# Nanobody binding to a betaproteobacterial cysteine rich repeat protein

Target, a cysteine rich repeat protein from Betaproteobacteria (possibly a single domain of it): MKILIYLFLGLGQFVIQTAWANDAACFSIHDPDRKNVCLAMSKKQNSYCYSVKDHDTKNMCLANVMAQQSYCHSIKSHDMKQQCLAQVK

Starting nanobody (VHH), numbered sequentially along the chain: QVQLQESGGGLVQAGGSLRLSCAKSGRNSFVFQMGWFRQAPGKEREFVAAIDLFDRSTNYADSVKGRFTILRDKGMNTAYLQMNSLEPEDTAVYYCAANYDNDTRISAYLFWGQGTQVTVSS

Backbone model:
């Protein structure tokens, strides 16, 4: 009985951390382009994709957030384009 | 939703080899990095290895350097962990994980698989 009570107090903190969106992890990212992709995907907001500077990364971001393969076709890297076309639906 | 599924775990004798696979699936499943963590009985989950899906840069825990190799497929949907020279201390549940960074800290990983057991007998 006593051990379960103490474990419940610890579990309360654990439950809070696992139950909510992980936007906070995005803000610790050092690379600005990766941070913006993280925020765009997490918040489902394409405005963060437009802040991405790398051309192919921007279009991958837009394709995934907007669910539009048309952005995949603008990607120059062959491997990135193929990944984009395979997973964006 | 990014979904991760591990495979390739099992029982192996010390000195042996195993290759783990992690398949990434789901619509709009873009991530920057895939990696592996492990958790032995009674211990905390620890970082093993990670690979950036675009530039293929890798990070390894000191305890596995030279023995384990992380790879990814050309399509960027599967990460592999080649484990050579296995020791009983490598016995653990191995978890695939993914994130939007190249950070190796557990808190940076947003997506997790269910785990696959690796047991190394002496």

All structures and binding effects here are computational predictions, not experimental measurements.

## Aromatic and acidic side chains in CDR1 and CDR2

The starting nanobody is the first template. Mutant p.Phe32Leu replaces a CDR1 ring that rests against the target's Arg34 and Val37. Put simply, the replacement is predicted to make this binder stick less tightly. Leucine reaches the same target residues, although binder Arg27 loses touch with target Lys89. A flat ring probably covers this surface better than a smaller, branched side chain. Phe32 stays.

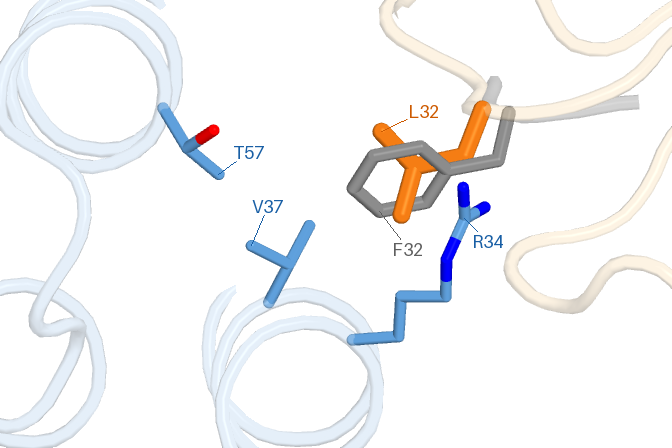
Close-up of p.Phe32Leu, with the old side chain in gray, the new one in orange and the target's Arg34, Val37 and Thr57 in blue. Throughout, dashed lines are the polar contacts of just the one model drawn; only those that persist from model to model count as bonds in the text.

Mutant p.Phe30Arg changes another CDR1 ring, which lies on the target's Val37 and Met60. Its predicted affinity sinks far below the template's. No reliable bound arrangement emerges, so the arginine's contacts cannot be described. A likely cause is the cost of burying a charge against a hydrophobic patch. Phe30 is kept.

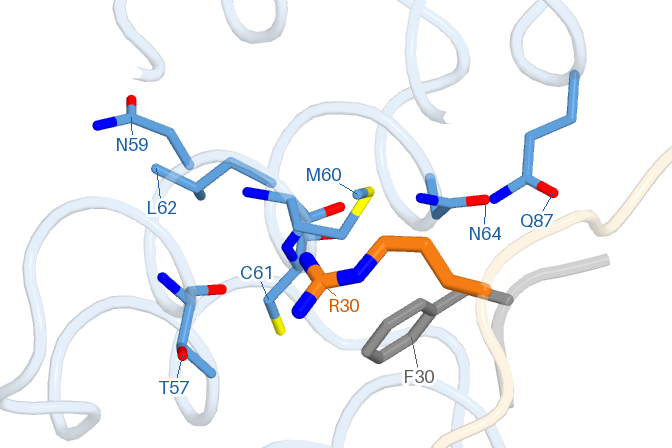
The p.Phe30Arg mutant laid onto the template's pose, with target residues including Thr57, Met60, Asn64 and Gln87.

In CDR2, p.Phe54Val shrinks a side chain that leans on the target's Met60 and Met80. Modeling suggests that the binder gains affinity. Valine only grazes target Met80, and the backbone of binder Met76 loses its hydrogen bond to target Gln83. CDR1, however, engages more closely: Asn28 meets target Ala67, and the backbones of Ser29 and Phe30 hydrogen-bond to target Asn64. Removing the bulky ring may let the neighboring loop settle onto the target. This mutant becomes the template.

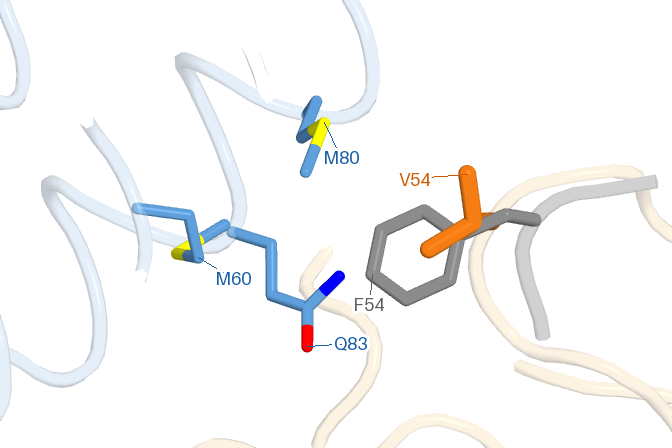
Close-up of p.Phe54Val with the target's Met60, Met80 and Gln83.

Mutant p.Asp52Glu lengthens the CDR2 acid that forms a salt bridge with target Arg34. Predicted affinity after the replacement: essentially unchanged. Glutamate keeps the bridge, while binder Phe32 reaches target Thr57 and the backbone of binder Asp101 hydrogen-bonds to target Arg34. The long, flexible arginine can presumably pair with an acid of either length. The template retains Asp52.

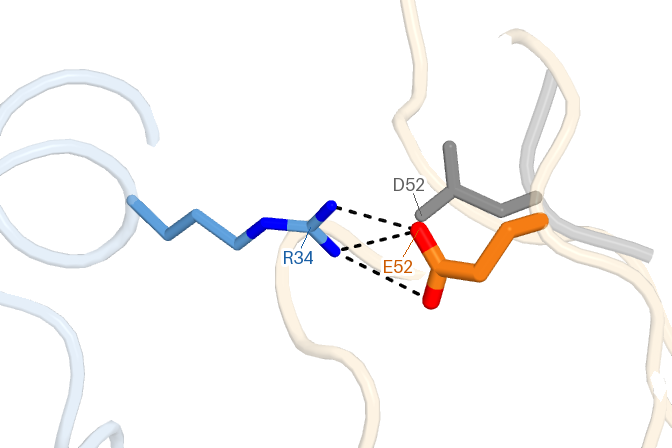
Close-up of p.Asp52Glu with the target's Arg34.

Mutant p.Phe32Trp enlarges the CDR1 ring that sits on the target's Arg34 and Val37. The binder is expected to hold the target less tightly. Tryptophan keeps target Arg34 and reaches Thr57, but gives up Val37. Since leucine also falls short, the site seems to select for the size and shape of phenylalanine as well as for hydrophobicity. The template is unchanged.

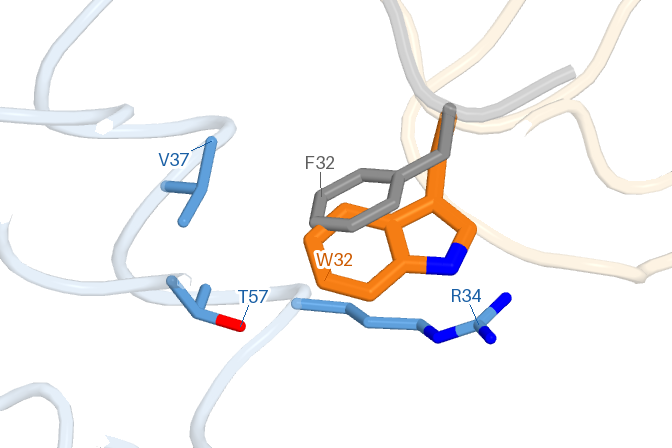
Close-up of p.Phe32Trp with the target's Arg34, Val37 and Thr57.

## CDR1 and CDR2 around the target's Met60, Asn64 and Gln87

Mutant p.Ser29Asn alters a CDR1 serine that hydrogen-bonds to target Gln87 and, through its backbone, to target Asn64. Its affinity probably falls below the template's. Asparagine rests against target Gln87 without making either bond. Although it is polar, its larger amide apparently cannot adopt the geometry available to the short hydroxyl. Ser29 remains.

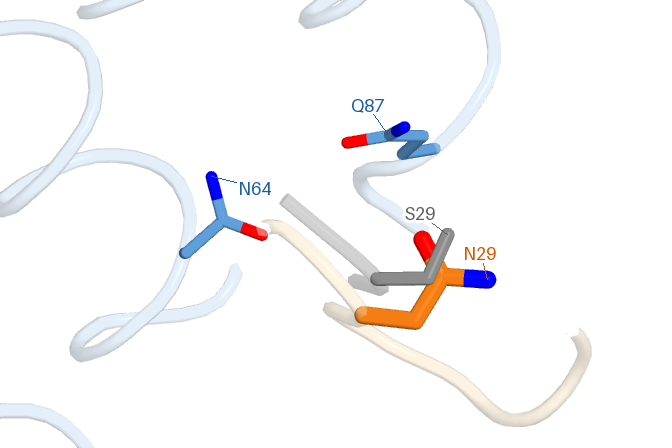
Close-up of p.Ser29Asn with the target's Asn64 and Gln87.

Mutant p.Phe30Met + p.Val54Leu changes CDR1 and CDR2 together. In the template, Phe30 contacts the target's Val37, Met60 and Gln83 and makes a backbone hydrogen bond to Asn64, while Val54 just brushes target Met80. Modeling indicates that the binder loses affinity.

Methionine still lies on target Val37 and Met60, and touches Asn64 without the hydrogen bond. Leucine only skims target Arg34 and Gln83. Binder Asp101 gains a bond to the backbone of target His30, but binder Lys24, Arg27 and Ser29 lose their links to target Gln87, Lys89 and Asn64, respectively. This suggests a less well seated CDR1, though the loss cannot be assigned to either replacement alone. Neither is carried forward.

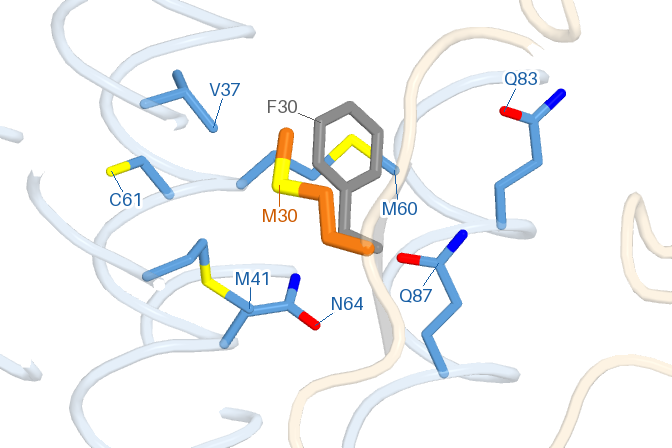
Close-up of p.Phe30Met with target residues including Val37, Met60, Asn64 and Gln83.

## CDR3 and the target's N-terminal side

Mutant p.Asp101Glu extends a CDR3 acid that rests on Ile29, in a loop of the target. Modeled affinity for the target: reduced. Glutamate keeps target Ile29 and also contacts His30, hydrogen-bonding to both its side chain and its backbone. These added contacts do not explain the loss. One possibility is that drawing a carboxylate away from water, near the target's Asp31, costs more than the bonds repay. The replacement is dropped.

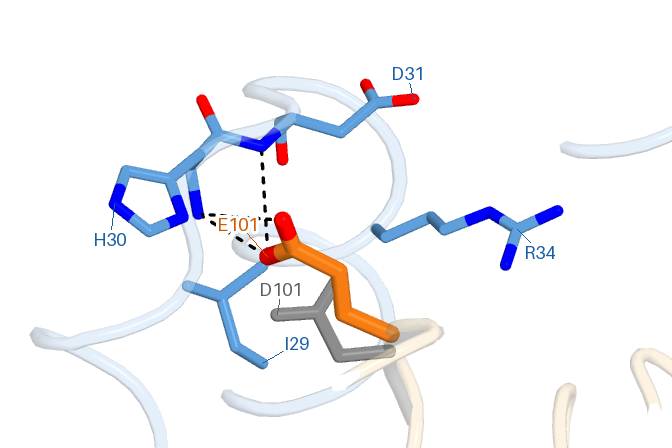
Close-up of p.Asp101Glu with the target's Ile29, His30, Asp31 and Arg34.

Mutant p.Asp101Ser puts a small, neutral residue in place of the same acid beside target Ile29. In plain terms, the binder is predicted to stick more tightly. Serine still touches target Ile29, its backbone hydrogen-bonds to target Arg34, and binder Phe32 extends to target Thr57. The same new contacts appear with p.Asp52Glu without a predicted benefit, so they are unlikely to be the whole explanation. Given the glutamate result, the gain may come from removing charge and bulk next to a hydrophobic residue. The template now carries Val54 and Ser101.

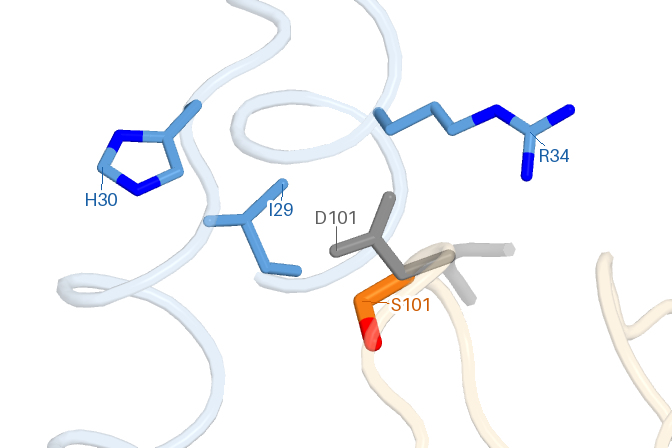
Close-up of p.Asp101Ser with the target's Ile29, His30 and Arg34.

Further along CDR3, p.Leu110Arg replaces a leucine that lies against the target's Asn22 and Ala25. The mutant's affinity likely drops below the template's. Arginine keeps target Asn22 and trades Ala25 for Cys38, and elsewhere binder Arg56 forms a salt bridge with target Asp79. The new arginine finds no acidic partner, and this uncharged surface probably suits leucine better. Leu110 stays.

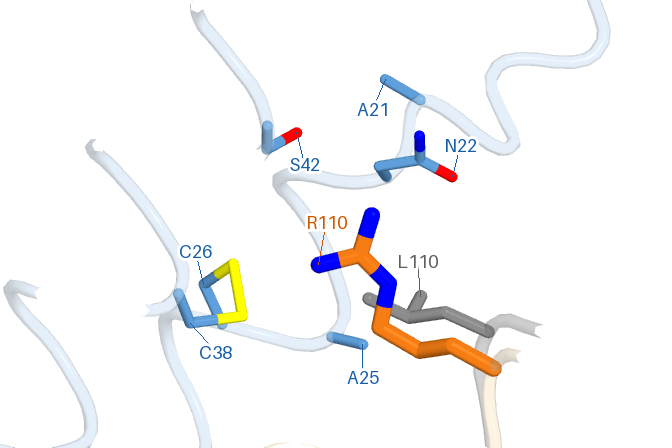
Close-up of p.Leu110Arg with target residues including Asn22, Ala25 and Cys38.

## Loop positions beside the contact surface

Mutant p.Val31Ser changes a CDR1 residue that sits between Phe30 and Phe32 and has no steady contact with the target. Modeling suggests that the binder loses a great deal of affinity. Serine barely reaches target Gln83, and the damage appears along the loop: binder Arg27 leaves target Lys89, Asn28 leaves target Ala67, and the Ser29 backbone loses its bond to target Asn64. Valine probably supports the shape of CDR1 from within, which a small polar residue does poorly. Val31 is retained.

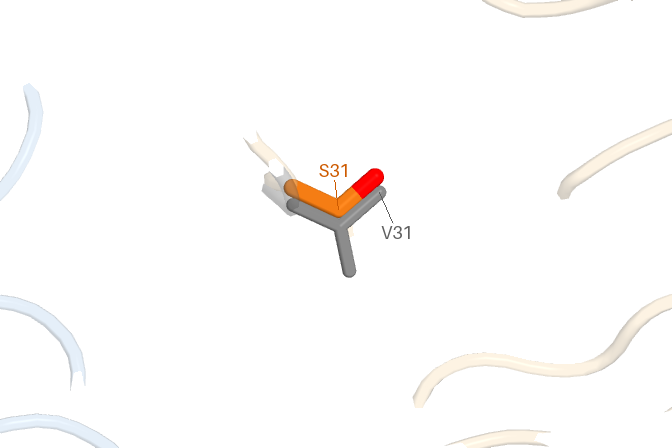
Close-up of p.Val31Ser, with no target residue near enough to be drawn.

Mutant p.Ile106Pro changes a CDR3 residue that also lacks a lasting contact with the target. Computed affinity after the replacement: about the same. Proline likewise stays clear of the target, and the loop seems to tolerate its more rigid backbone without gaining from it. The template keeps Ile106.

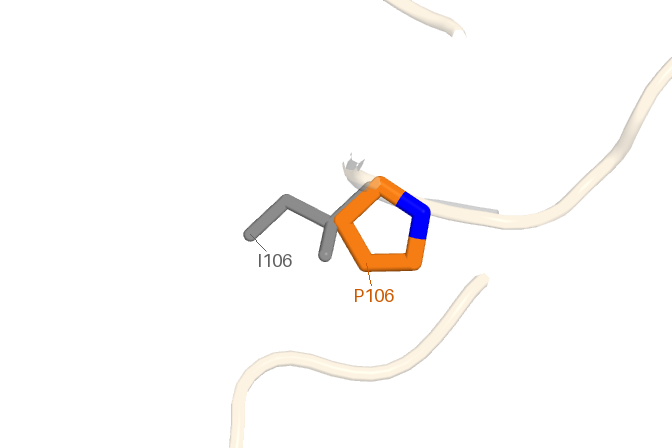
Close-up of p.Ile106Pro, with no target residue close enough to be shown.

Mutant p.Asn102Asp adds a negative charge at a CDR3 position that lightly touches target Arg34. The binder is predicted to stick much as before. Aspartate makes the same glancing contact and forms no salt bridge. An opposite charge nearby presumably offers little unless the groups are positioned to pair. Asn102 remains.

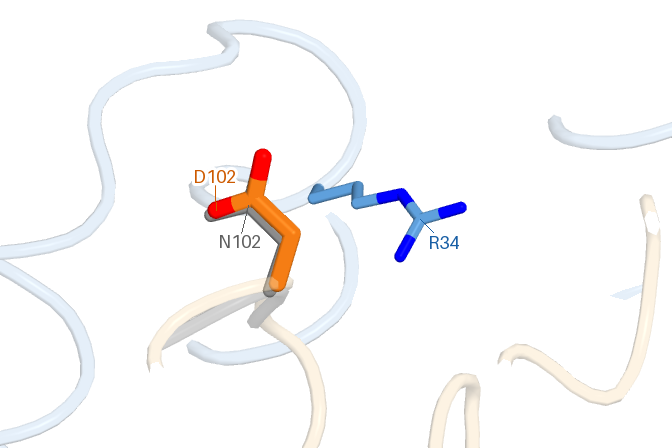
Close-up of p.Asn102Asp with the target's Arg34.

## Polar and aromatic positions in CDR1 and CDR3

Mutant p.Ser29Leu makes a hydrophobic replacement of the CDR1 serine that hydrogen-bonds to the target's Asn64 and Gln87. Its affinity probably ends up below the template's. Leucine lies against target Gln87 and makes neither bond. Binder Asn28 also loses target Asn64 and Ala67, and binder Arg27 loses target Lys89, although binder Arg56 gains a salt bridge to target Asp79. With both asparagine and leucine disfavored, this position appears to need a small hydrogen-bonding side chain. Ser29 is kept.

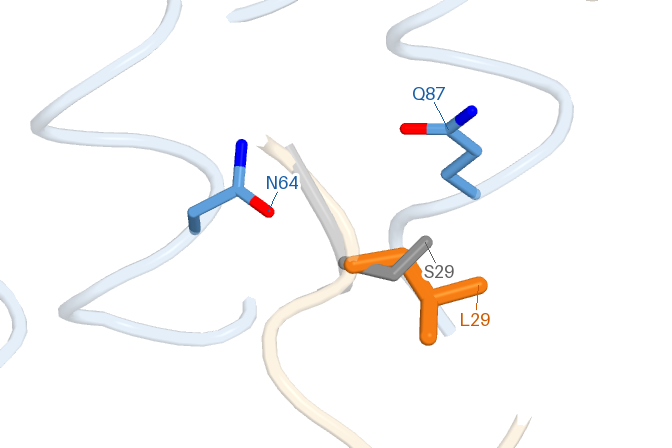
Close-up of p.Ser29Leu with the target's Asn64 and Gln87.

Mutant p.Tyr100Asp replaces the CDR3 ring that covers the target's Val37, Cys38 and Met41. In the model, the binder loses much of its affinity. It no longer has a dependable bound pose, so no new contacts can be assigned. A short, charged side chain would leave this hydrophobic patch uncovered and be costly to bury against it. Tyr100 stays.

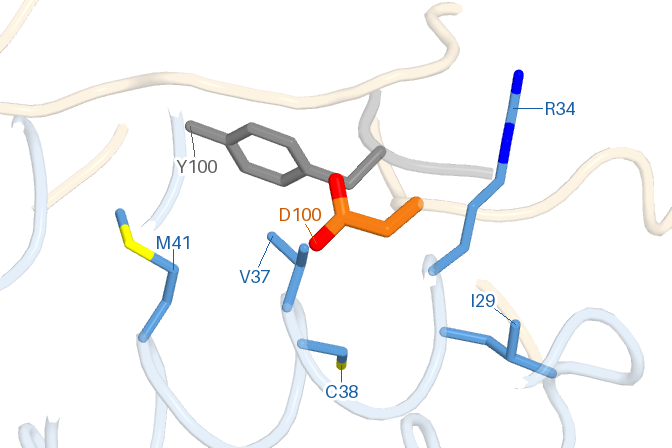
Close-up of p.Tyr100Asp with the target's Ile29, Arg34, Val37, Cys38 and Met41.

Mutant p.Phe32Gln puts a polar side chain in place of the CDR1 ring, which now spans the target's Arg34, Val37 and Thr57. Expected affinity for the target: sharply reduced. Glutamine holds on to target Arg34 alone. Leucine and tryptophan, tested on earlier templates, are less damaging, which suggests that hydrophobic coverage is the main requirement and that phenylalanine provides the closest fit. The template is unchanged.

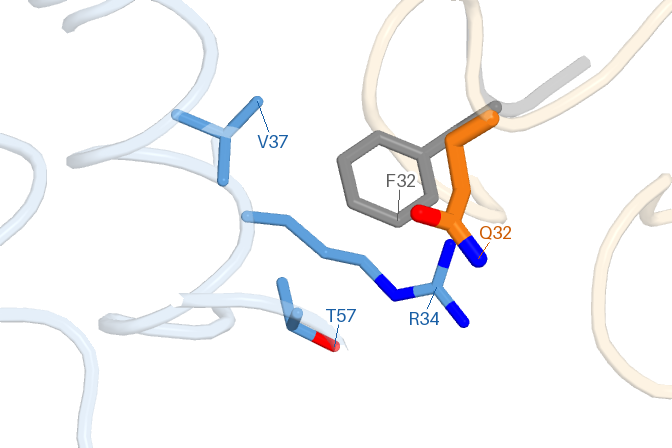
Close-up of p.Phe32Gln with the target's Arg34, Val37 and Thr57.

Mutant p.Arg27Tyr + p.Tyr109Phe combines a replacement in CDR1, where Arg27 lies against target Lys89, with one in CDR3, where Tyr109 has no steady target contact. Put simply, the pair is predicted to make the binder stick more tightly. Tyr27 keeps the contact with target Lys89, Phe109 remains away from the target, and the binder's framework Asn77 gains a hydrogen bond to target Gln87. Tyrosine plausibly removes repulsion between like charges and offers the lysine a ring to lie on. Neither replacement is tested alone, however, so the credit cannot be divided. Both are carried forward.

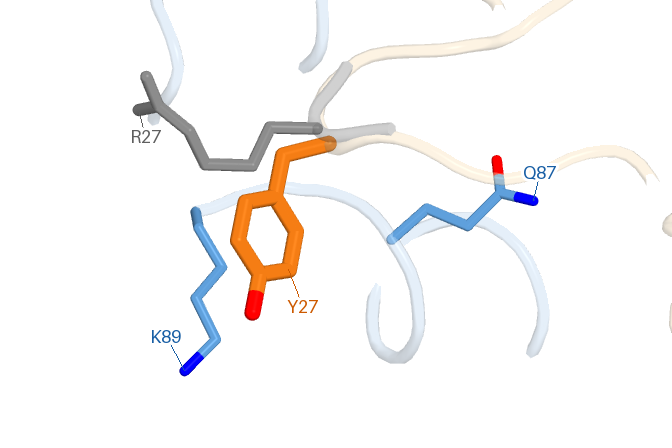
Close-up of p.Arg27Tyr with the target's Gln87 and Lys89.

## The interface as a whole

The best design overall is p.Arg27Tyr + p.Phe54Val + p.Asp101Ser + p.Tyr109Phe. It is predicted to bind far better than the starting nanobody, and its interface is modeled with confidence.

Final sequence: QVQLQESGGGLVQAGGSLRLSCAKSGYNSFVFQMGWFRQAPGKEREFVAAIDLVDRSTNYADSVKGRFTILRDKGMNTAYLQMNSLEPEDTAVYYCAANYSNDTRISAFLFWGQGTQVTVSS

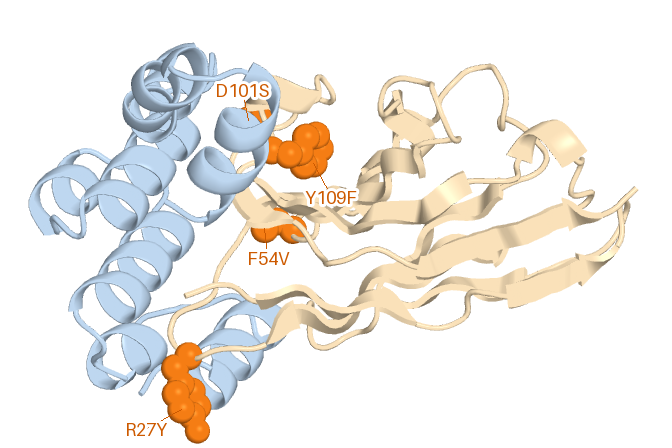
The whole final complex, with the target in pale blue, the binder in pale orange and the side chains that differ from the start as orange spheres.

The predictions favor aromatic coverage of the target's hydrophobic helical face. Binder Phe30 covers target Val37 and Met60, Phe32 covers target Arg34, Val37 and Thr57, and Tyr100 covers target Val37, Cys38 and Met41. Behind them, Val31 appears to hold CDR1 in shape.

Around this core, the models favor well-placed polar groups. Target Asn64 and Gln87 take hydrogen bonds from CDR1, where the small Ser29 is preferred, and the binder's framework Lys24 and Asn77 also bond to target Gln87. Target Arg34 pairs with either acid at binder position 52. Small, uncharged residues do best at binder positions 54 and 101, and leucine is preferred to arginine at 110. Tyr27 against target Lys89 is favored together with Phe109, while the replacements tried at binder positions 102 and 106 make little difference.

The predictions argue against charge at binder positions 30, 100 and 110, polar side chains at 31 and 32, a larger ring or a leucine at 32, added bulk at 29 and an acid at 101. They also caution against judging a replacement by its own contacts: Val54 touches less of the target than the ring it replaces yet raises predicted affinity, while Glu101 touches more and lowers it.